# Designing a minibinder against sirohydrochlorin chelatase

The target is a sirohydrochlorin chelatase from Larsenimonas, and the sequence used here may be a single domain of the enzyme.

Target sequence: MKTAYVLMAHGSPDTQWQQPFQELEAHLKQRAEARVEMAYMELCDPLLEDTIANLDKEGFERIDILPLFFAVGRHLRKDVPAQIEAMSERHPGLSIQLMPPVGQHPAFTDALIRIIEEGIGGQNVD

The starting binder has 66 residues arranged in three helices and a short tail.

Starting sequence: GPMTPREQAARAAELALALMDKLRNGEPVDRDVADEALRLAQKSGRKEAALQVAIVYITVVYDPPQ

Predicted structure:
């Protein structure tokens, strides 16, 4: 099954806060063996719906959406599932799945702990 | 003295973990703490901290767990 992964962020009117997500996308495209795209729910391009439509035109059969959020809030509980249902109706040959938010993976917390350890251990090691 | 880049990233990550605890427990989140975490992470110049903290920040500001 031809599968793509969409990294989904909320979007922000402040473009300087988008830069870490753009850098993540670029890094993953260089390393991942699968197709990876960044998309935003609102406020900046590319929007999720446009990204999904383009992947459908390219012949992808499955899209797994990874939300770049820590937790399930209103958007992930209600808005995004409703949007996925609407997109599935428009793209009947496409399976669209919502993955758990990236921040729910234990590696997310481990990375923050490692950053803290580097800040206290990089100068003096106990 | 002023914090090094590694210390700035560590402080930002500590603030992010505190925000994550509040989100998990359904406790009120202080937007000023989220703003400071993001400011420190960006000032540090350390890209991993900027990304991790941005993910927490966006959740606090744009998708609270209601």
């Amino acid at each position: 099954m031809k599968t793509a992964y969409v990294l989904m962020a909320h979007g922000s009117p402040d473009t300087q806060w988008q830069q870490p997500f753009q850098e993540l996308e670029a890094h993953l495209k260089q390393r991942a063996e699968a197709r990876v795209e960044m998309a935003y729910m609102e406020l900046c391009d590319p929007l999720l719906e446009d990204t999904i439509a383009n992947l459908d035109k390219e012949g992808f059969e499955r899209i797994d959406i990874l939300p770049l959020f820590f937790a399930v809030g209103r958007h992930l509980r209600k808005d995004v599932p409703a949007q996925i249902e609407a997109m599935s109706e428009r793209h009947p040959g496409l399976s669209i799945q919502l993955m758990p938010p990236v921040g729910q993976h234990p590696a997310f917390t481990d990375a923050l702990i490692r950053i803290i350890e580097e800040g206290i251990g990089g100068q003096n090691v106990d | 003295g002023p914090m090094t880049p590694r210390e700035q990233a560590a402080r930002a990550a500590e603030l992010a973990l505190a925000l994550m605890d509040k989100l998990r427990n359904g406790e009120p989140v202080d937007r000023d703490v989220a703003d400071e975490a993001l400011r420190l992470a960006q000032k540090s110049g350390r890209k991993e901290a900027a990304l991790q903290v941005a993910i927490v920040y966006i959740t606090v500001v744009y998708d609270p767990p209601q």

The site includes a target helix carrying W17, P20 and F21, a loop running from L68 through F70 into R74 and H75, and another helix lined with F108, L112, I115 and I116. The binder meets it mainly with helix 1, helix 3 and the tail.

Each candidate is compared with the baseline, the best design up to that point. None of these binders has been made or tested, so every structure and binding effect is a prediction.

## A10Q

What happens when A10, in binder helix 1, becomes glutamine? Predicted affinity decreases, and the baseline stays. Like alanine, glutamine rests against target I116 and G119, so its polar amide finds no new partner on this nonpolar patch. Elsewhere, binder R24 gains a hydrogen bond to target T109, while binder A49 loses touch with target I115.

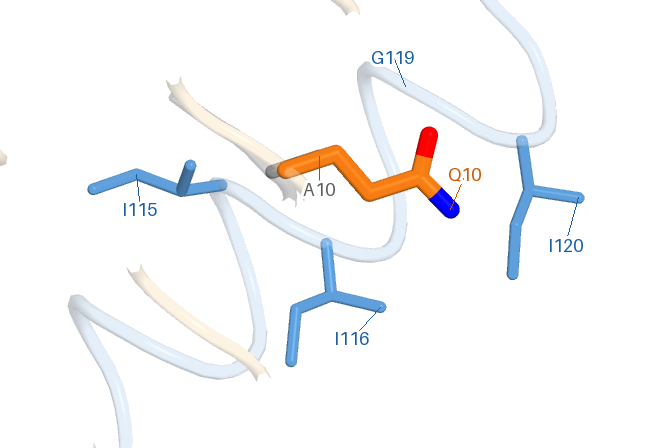
A10Q near target I115, I116, G119 and I120, with the old side chain in gray, the new one in orange and target residues in blue. Each close-up shows one of several predicted models, with close polar atoms joined by dashes; a bond that most other predictions lack is treated as absent in the text.

## Q66V

Can valine stand in for the binder's C-terminal glutamine? Q66V is predicted to be neutral and is not adopted. The backbone of Q66 hydrogen-bonds to target R77, whereas valine makes no lasting contact. The backbone bond between binder P64 and target R74 also goes, and binder E48 gains a salt bridge to target R114. The tail's tip appears to contribute little.

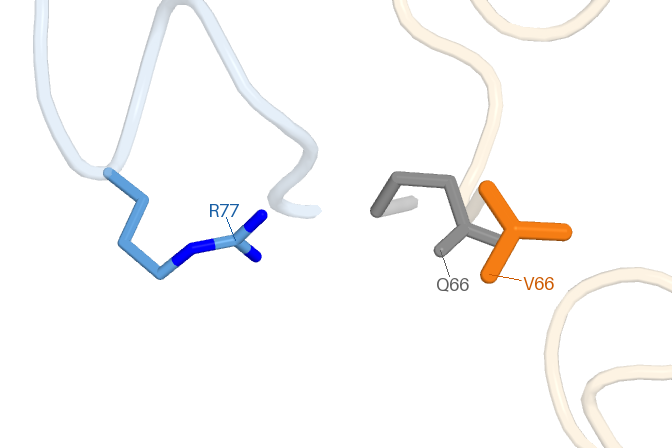
Q66V beside target R77.

## M20A and D63G

How does the binder fare with both M20A in helix 1 and D63G in the tail? It is expected to be a far weaker binder, with no reliable placement on the target. In the baseline, M20 lies against target F70, F108 and L112, while D63 hydrogen-bonds to the backbone of target G73, R74 and H75. Both side chains are cut back at once, so their effects cannot be separated. Neither substitution is kept.

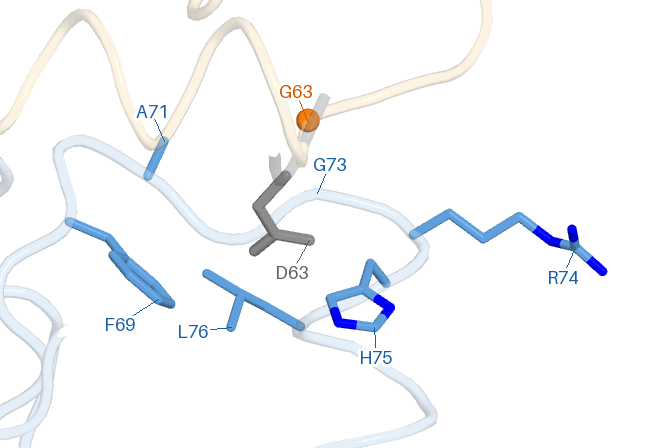
D63G with target F69, G73, R74 and H75.

## D63L

What does leucine do at binder position 63, with M20 left in place? D63L is predicted to diminish binding sharply, leaving the binder's position uncertain, and is dropped. Leucine is close to aspartate in size but has no oxygens to accept hydrogen bonds from the backbone of target G73, R74 and H75. This suggests that the loop needs a polar partner and that filling the space is not enough.

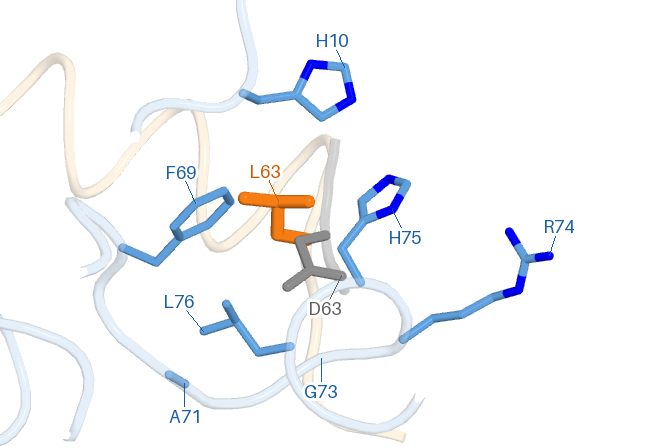
D63L laid onto the baseline's pose, near target F69, G73, R74 and H75.

## K47L

How does swapping K47 for leucine affect the start of binder helix 3? The modelled interface deteriorates, so lysine stays. Leucine still touches target E23 and also reaches P20, but it offers no positive charge to the acidic E23, which may explain the result. Further along, binder I58 trades its contacts with target F21 and F69 for one with H10.

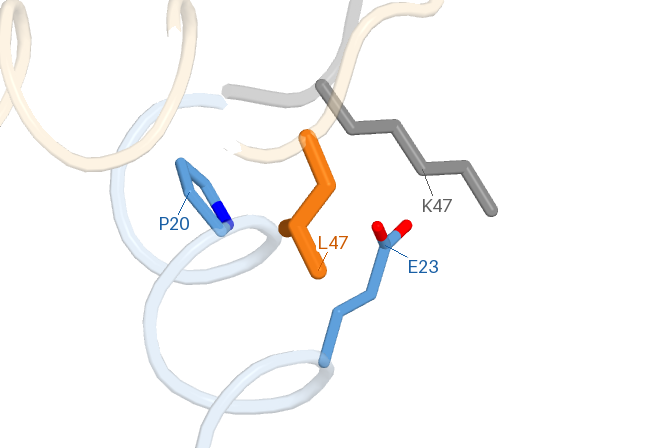
K47L next to target P20 and E23.

## M20A and D63A

What if binder M20 and D63 both become alanine? The pair is predicted to be strongly deleterious, giving no dependable complex, and the baseline is unchanged. Alanine can neither match methionine's reach toward target F70, F108 and L112 nor replace aspartate's hydrogen bonds to the target loop. Because D63L alone has a similar effect, losing the aspartate could be enough, and the cost of M20A remains unknown.

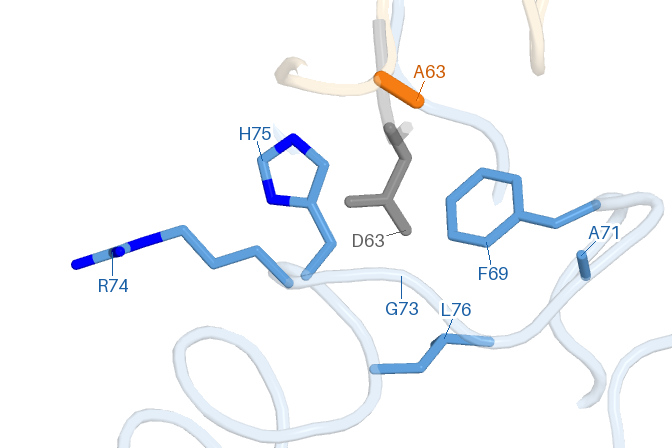
D63A with target F69, G73, R74 and H75.

## R24K

Does it matter whether binder helix 1 carries arginine or lysine at position 24? Predicted affinity holds level with R24K, and the baseline keeps arginine. R24 only grazes target F70 and T109, and lysine makes no persistent contact. The swap preserves a long, positively charged side chain at the edge of the site.

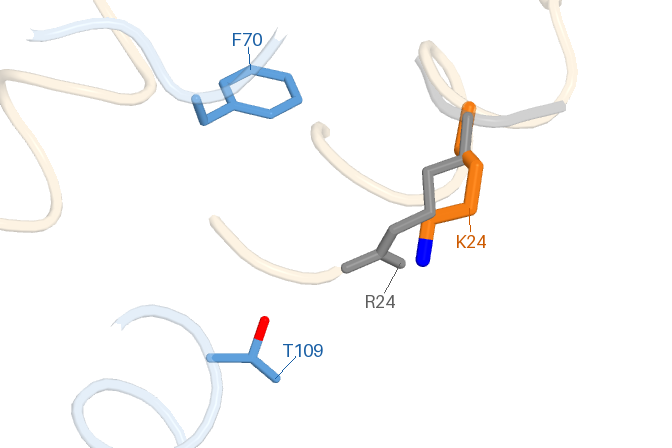
R24K near target F70 and T109.

## Q42L and I55F

What comes of combining Q42L in binder helix 2 with I55F in helix 3? Predicted affinity falls steeply, no trustworthy binding arrangement emerges, and both are discarded. Q42 merely brushes target Q16 and W17, but I55 nestles among target F21, L68, F69, V102 and F108. A phenyl ring may be too bulky for that pocket, although neither substitution is tried alone.

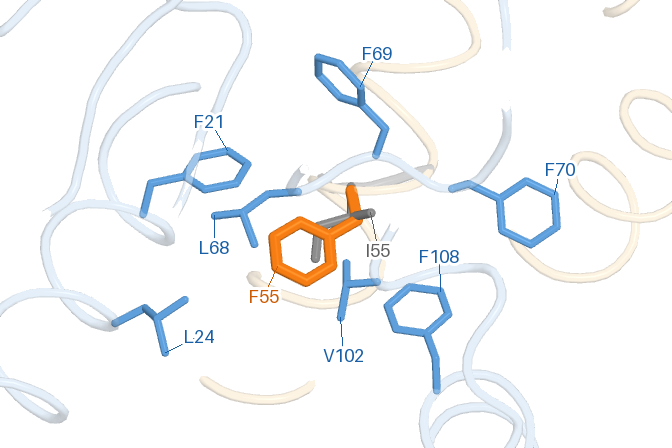
I55F among target F21, L68, F69, V102 and F108.

## Y62F

What is the effect of removing the hydroxyl from Y62, at the end of binder helix 3? Y62F is expected to be a weaker binder, so tyrosine remains. Phenylalanine keeps the contact with target H10 and the backbone hydrogen bond to target H75, and even adds a contact with W17. These contacts do not explain the decline.

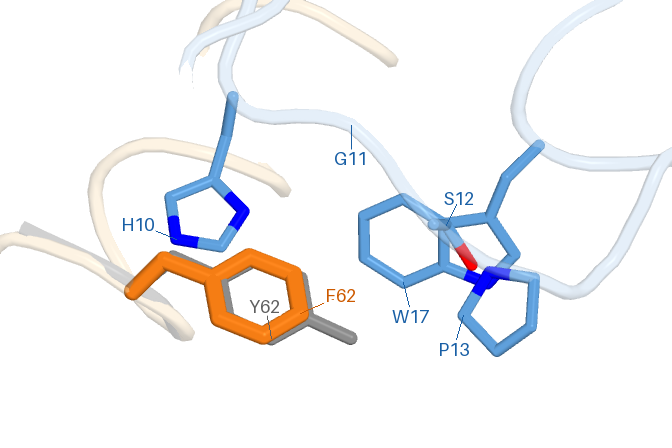
Y62F beside target H10, P13 and W17.

## R24S

How does a small serine do in place of binder R24? The modelled interface deteriorates severely, to the point that the binder cannot be placed with certainty, and R24 stays. Arginine's glancing contacts with target F70 and T109 hardly account for this. Since lysine is tolerated, length or positive charge may matter here, perhaps in supporting the binder's own helix.

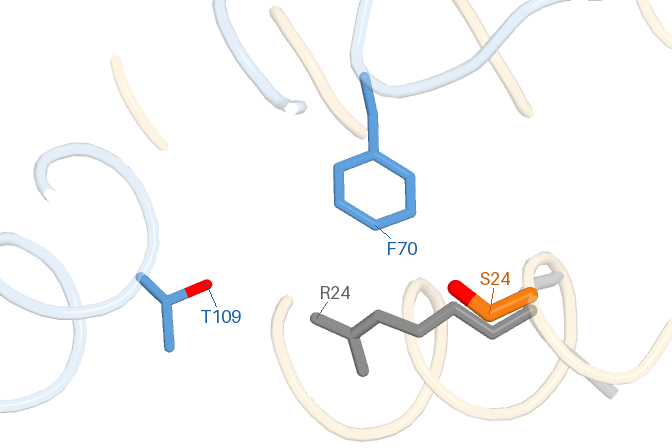
R24S laid onto the baseline's pose, near target F70 and T109.

## I58D

What follows when I58, in binder helix 3, becomes aspartate? I58D is predicted to boost binding and becomes the baseline. Isoleucine leans on target F21 and F69. Aspartate gives up F21, keeps F69, touches H10 and W17, and hydrogen-bonds to the backbone of H10. A position that looks hydrophobic thus has a polar partner within reach, which plausibly favors the carboxylate.

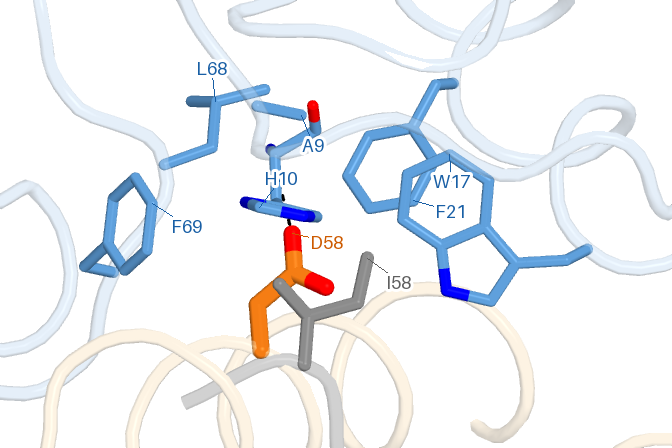
I58D with target H10, W17, F21 and F69.

## A54L

How does the design respond to leucine at A54, one turn earlier in binder helix 3? Predicted affinity increases, and A54L joins I58D in the baseline. Alanine touches only target F21, while leucine covers P20 as well, probably burying more nonpolar surface. Binder I55 also gains a contact with target F70. The gain comes even though D58 loses its hydrogen bond to target H10, so that bond may not be the whole story of I58D.

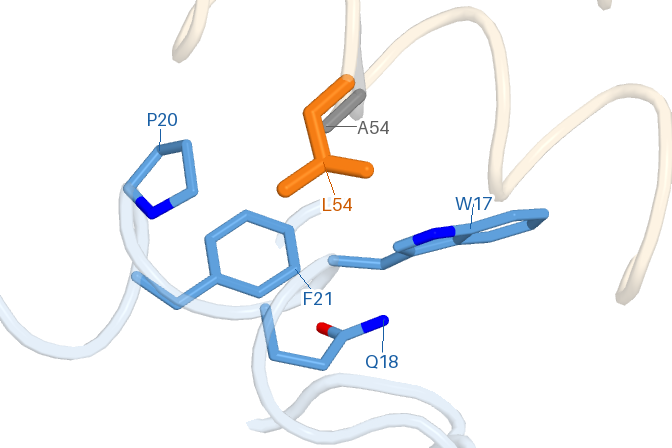
A54L near target W17, P20 and F21.

## A10L

What does leucine bring to binder position 10? The predicted effect is neutral, and A10L is not carried forward. Leucine meets the same target residues as alanine, I116 and G119. Binder D63 picks up a contact with target L76, but the salt bridges from binder R46 and E48 to target E118 and R114 disappear. The patch seems to accept extra nonpolar bulk without rewarding it.

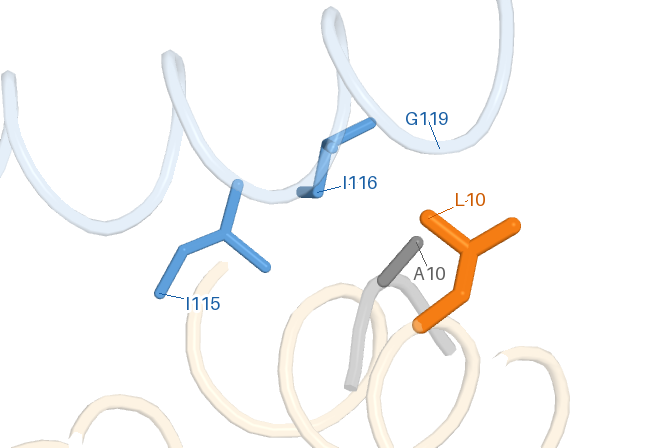
A10L against target I115, I116 and G119.

## L54R

Can arginine take the place of the binder's new L54? L54R is expected to bind about as well as the baseline, which retains leucine. Arginine loses target P20 but keeps F21, lies against W17 and hydrogen-bonds to the W17 backbone. That polar link may offset the lost nonpolar contact.

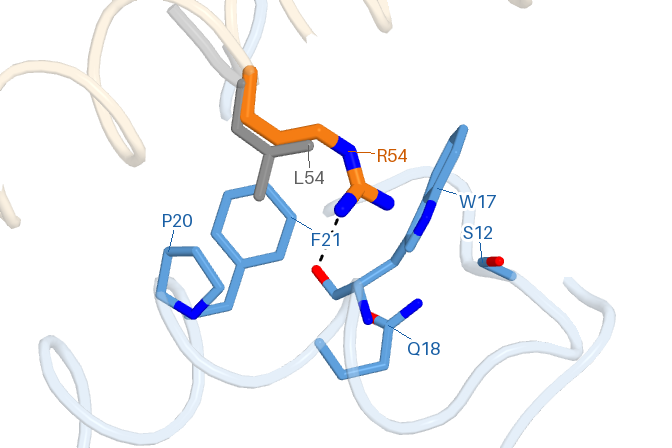
L54R with target W17, P20 and F21.

## L54M

What about methionine at binder position 54? L54M is predicted to be deleterious and is set aside. Methionine keeps target P20 and F21 and adds W17, while binder I55 loses contact with target F21 and F70. One possible reading is that methionine lacks both leucine's branched fit and arginine's compensating hydrogen bond. Touching more residues does not ensure a better modelled interface.

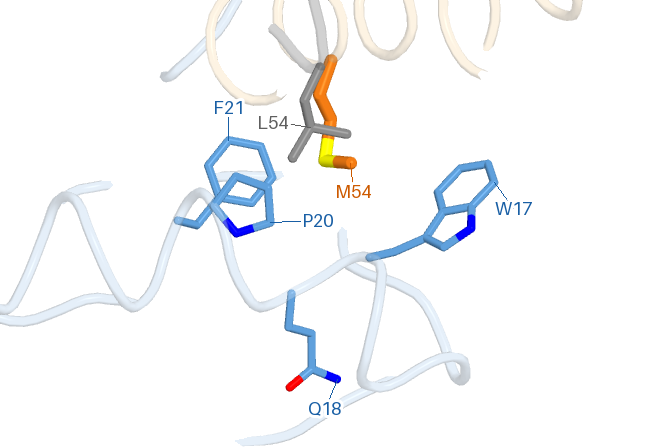
L54M with target W17, P20 and F21.

## E14R

How does reversing the charge of E14, in binder helix 1, play out? The modelled interface is neither better nor worse, and the baseline keeps glutamate. Both side chains rest on target I116, presumably through their hydrocarbon stems. Neither forms a salt bridge with the target, which fits the apparent indifference to charge.

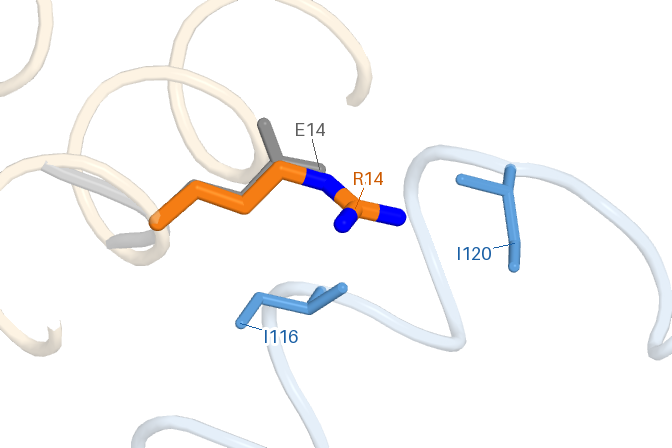
E14R near target I116 and I120.

## E7V

What changes with valine at E7, early in binder helix 1? Predicted affinity is essentially unchanged, so E7V is not kept. Glutamate only skims target G119. Valine touches target Q123 instead, while binder A10 loses its contact with G119, a small reshuffle at the rim of the site.

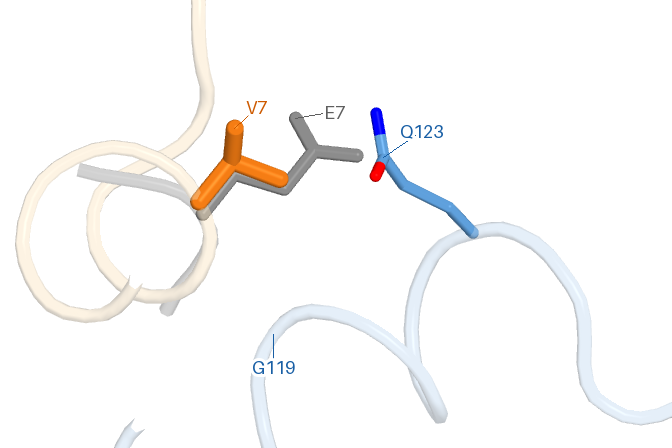
E7V beside target G119 and Q123.

## E7A

And what if binder E7 is shortened to alanine? E7A is predicted to be neutral, leaving the baseline as it is. Alanine has the same faint contact with target G119 as glutamate. Together with E7V, this suggests that neither charge nor length matters much here.

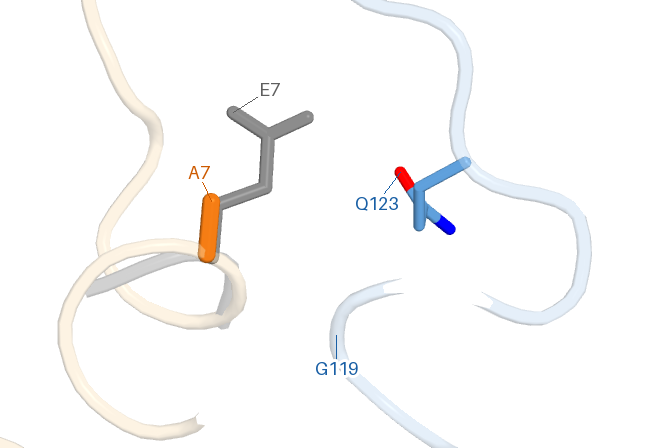
E7A beside target G119 and Q123.

## A10K and Q52L

What is the result of pairing A10K in binder helix 1 with Q52L in helix 3? The pair is predicted to be beneficial, and both substitutions enter the baseline. Lysine keeps target I116 and G119 and extends to I120. Leucine keeps glutamine's contacts with target F108 and L112 and adds A111, replacing a polar amide in nonpolar surroundings.

Either could be responsible, since neither is tried alone. Glutamine lowers predicted affinity at position 10 and leucine leaves it level, so a larger side chain there is not sufficient in itself.

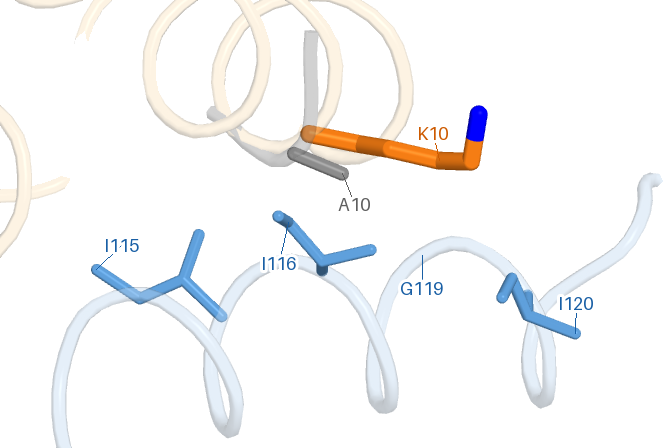
A10K with target I115, I116, G119 and I120.

## The resulting design

The best design overall carries A10K, Q52L, A54L and I58D. It is expected to be a much stronger binder than the starting design, and its interface is predicted with confidence.

Final sequence: GPMTPREQAKRAAELALALMDKLRNGEPVDRDVADEALRLAQKSGRKEAALLVLIVYDTVVYDPPQ

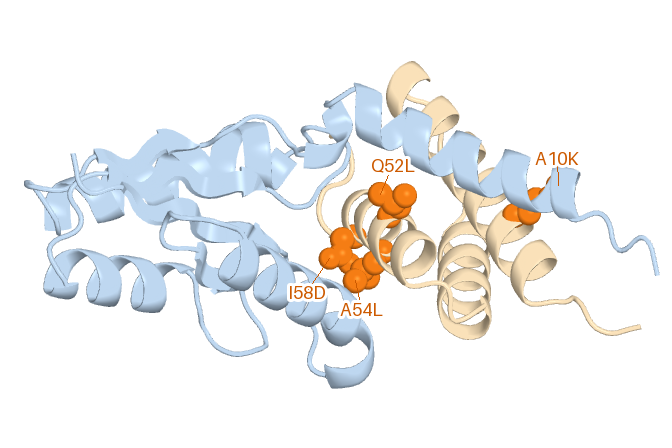
The whole final complex, with the target in pale blue, the binder in pale orange and the side chains that differ from the start as orange spheres.

## What this target wants from a binder

The predictions favor a nonpolar center. Binder I55 sits among target F21, L68, F69, V102 and F108, flanked by L51, L52 and L54, while binder A13, L17 and M20 cover the surface around target L112. At position 54, leucine is preferred to alanine or methionine, and arginine does about as well. L52 and K10 are supported only as a pair.

Beside that center, the predictions favor polar groups that can reach the target's backbone. The clearest case is binder D63, which hydrogen-bonds to target G73, R74 and H75, with binder T59 and Y62 adding links nearby. Aspartate is preferred to isoleucine at 58 and tyrosine to phenylalanine at 62. At the rim, lysine at 47 complements target E23, and position 24 does well with arginine or lysine. Positions 7, 14 and 66 tolerate the substitutions tried.

The predictions argue most strongly against replacing D63 or shortening R24 to serine, and also against A10Q and K47L. M20A, Q42L and I55F deserve caution, though each is seen only alongside another substitution.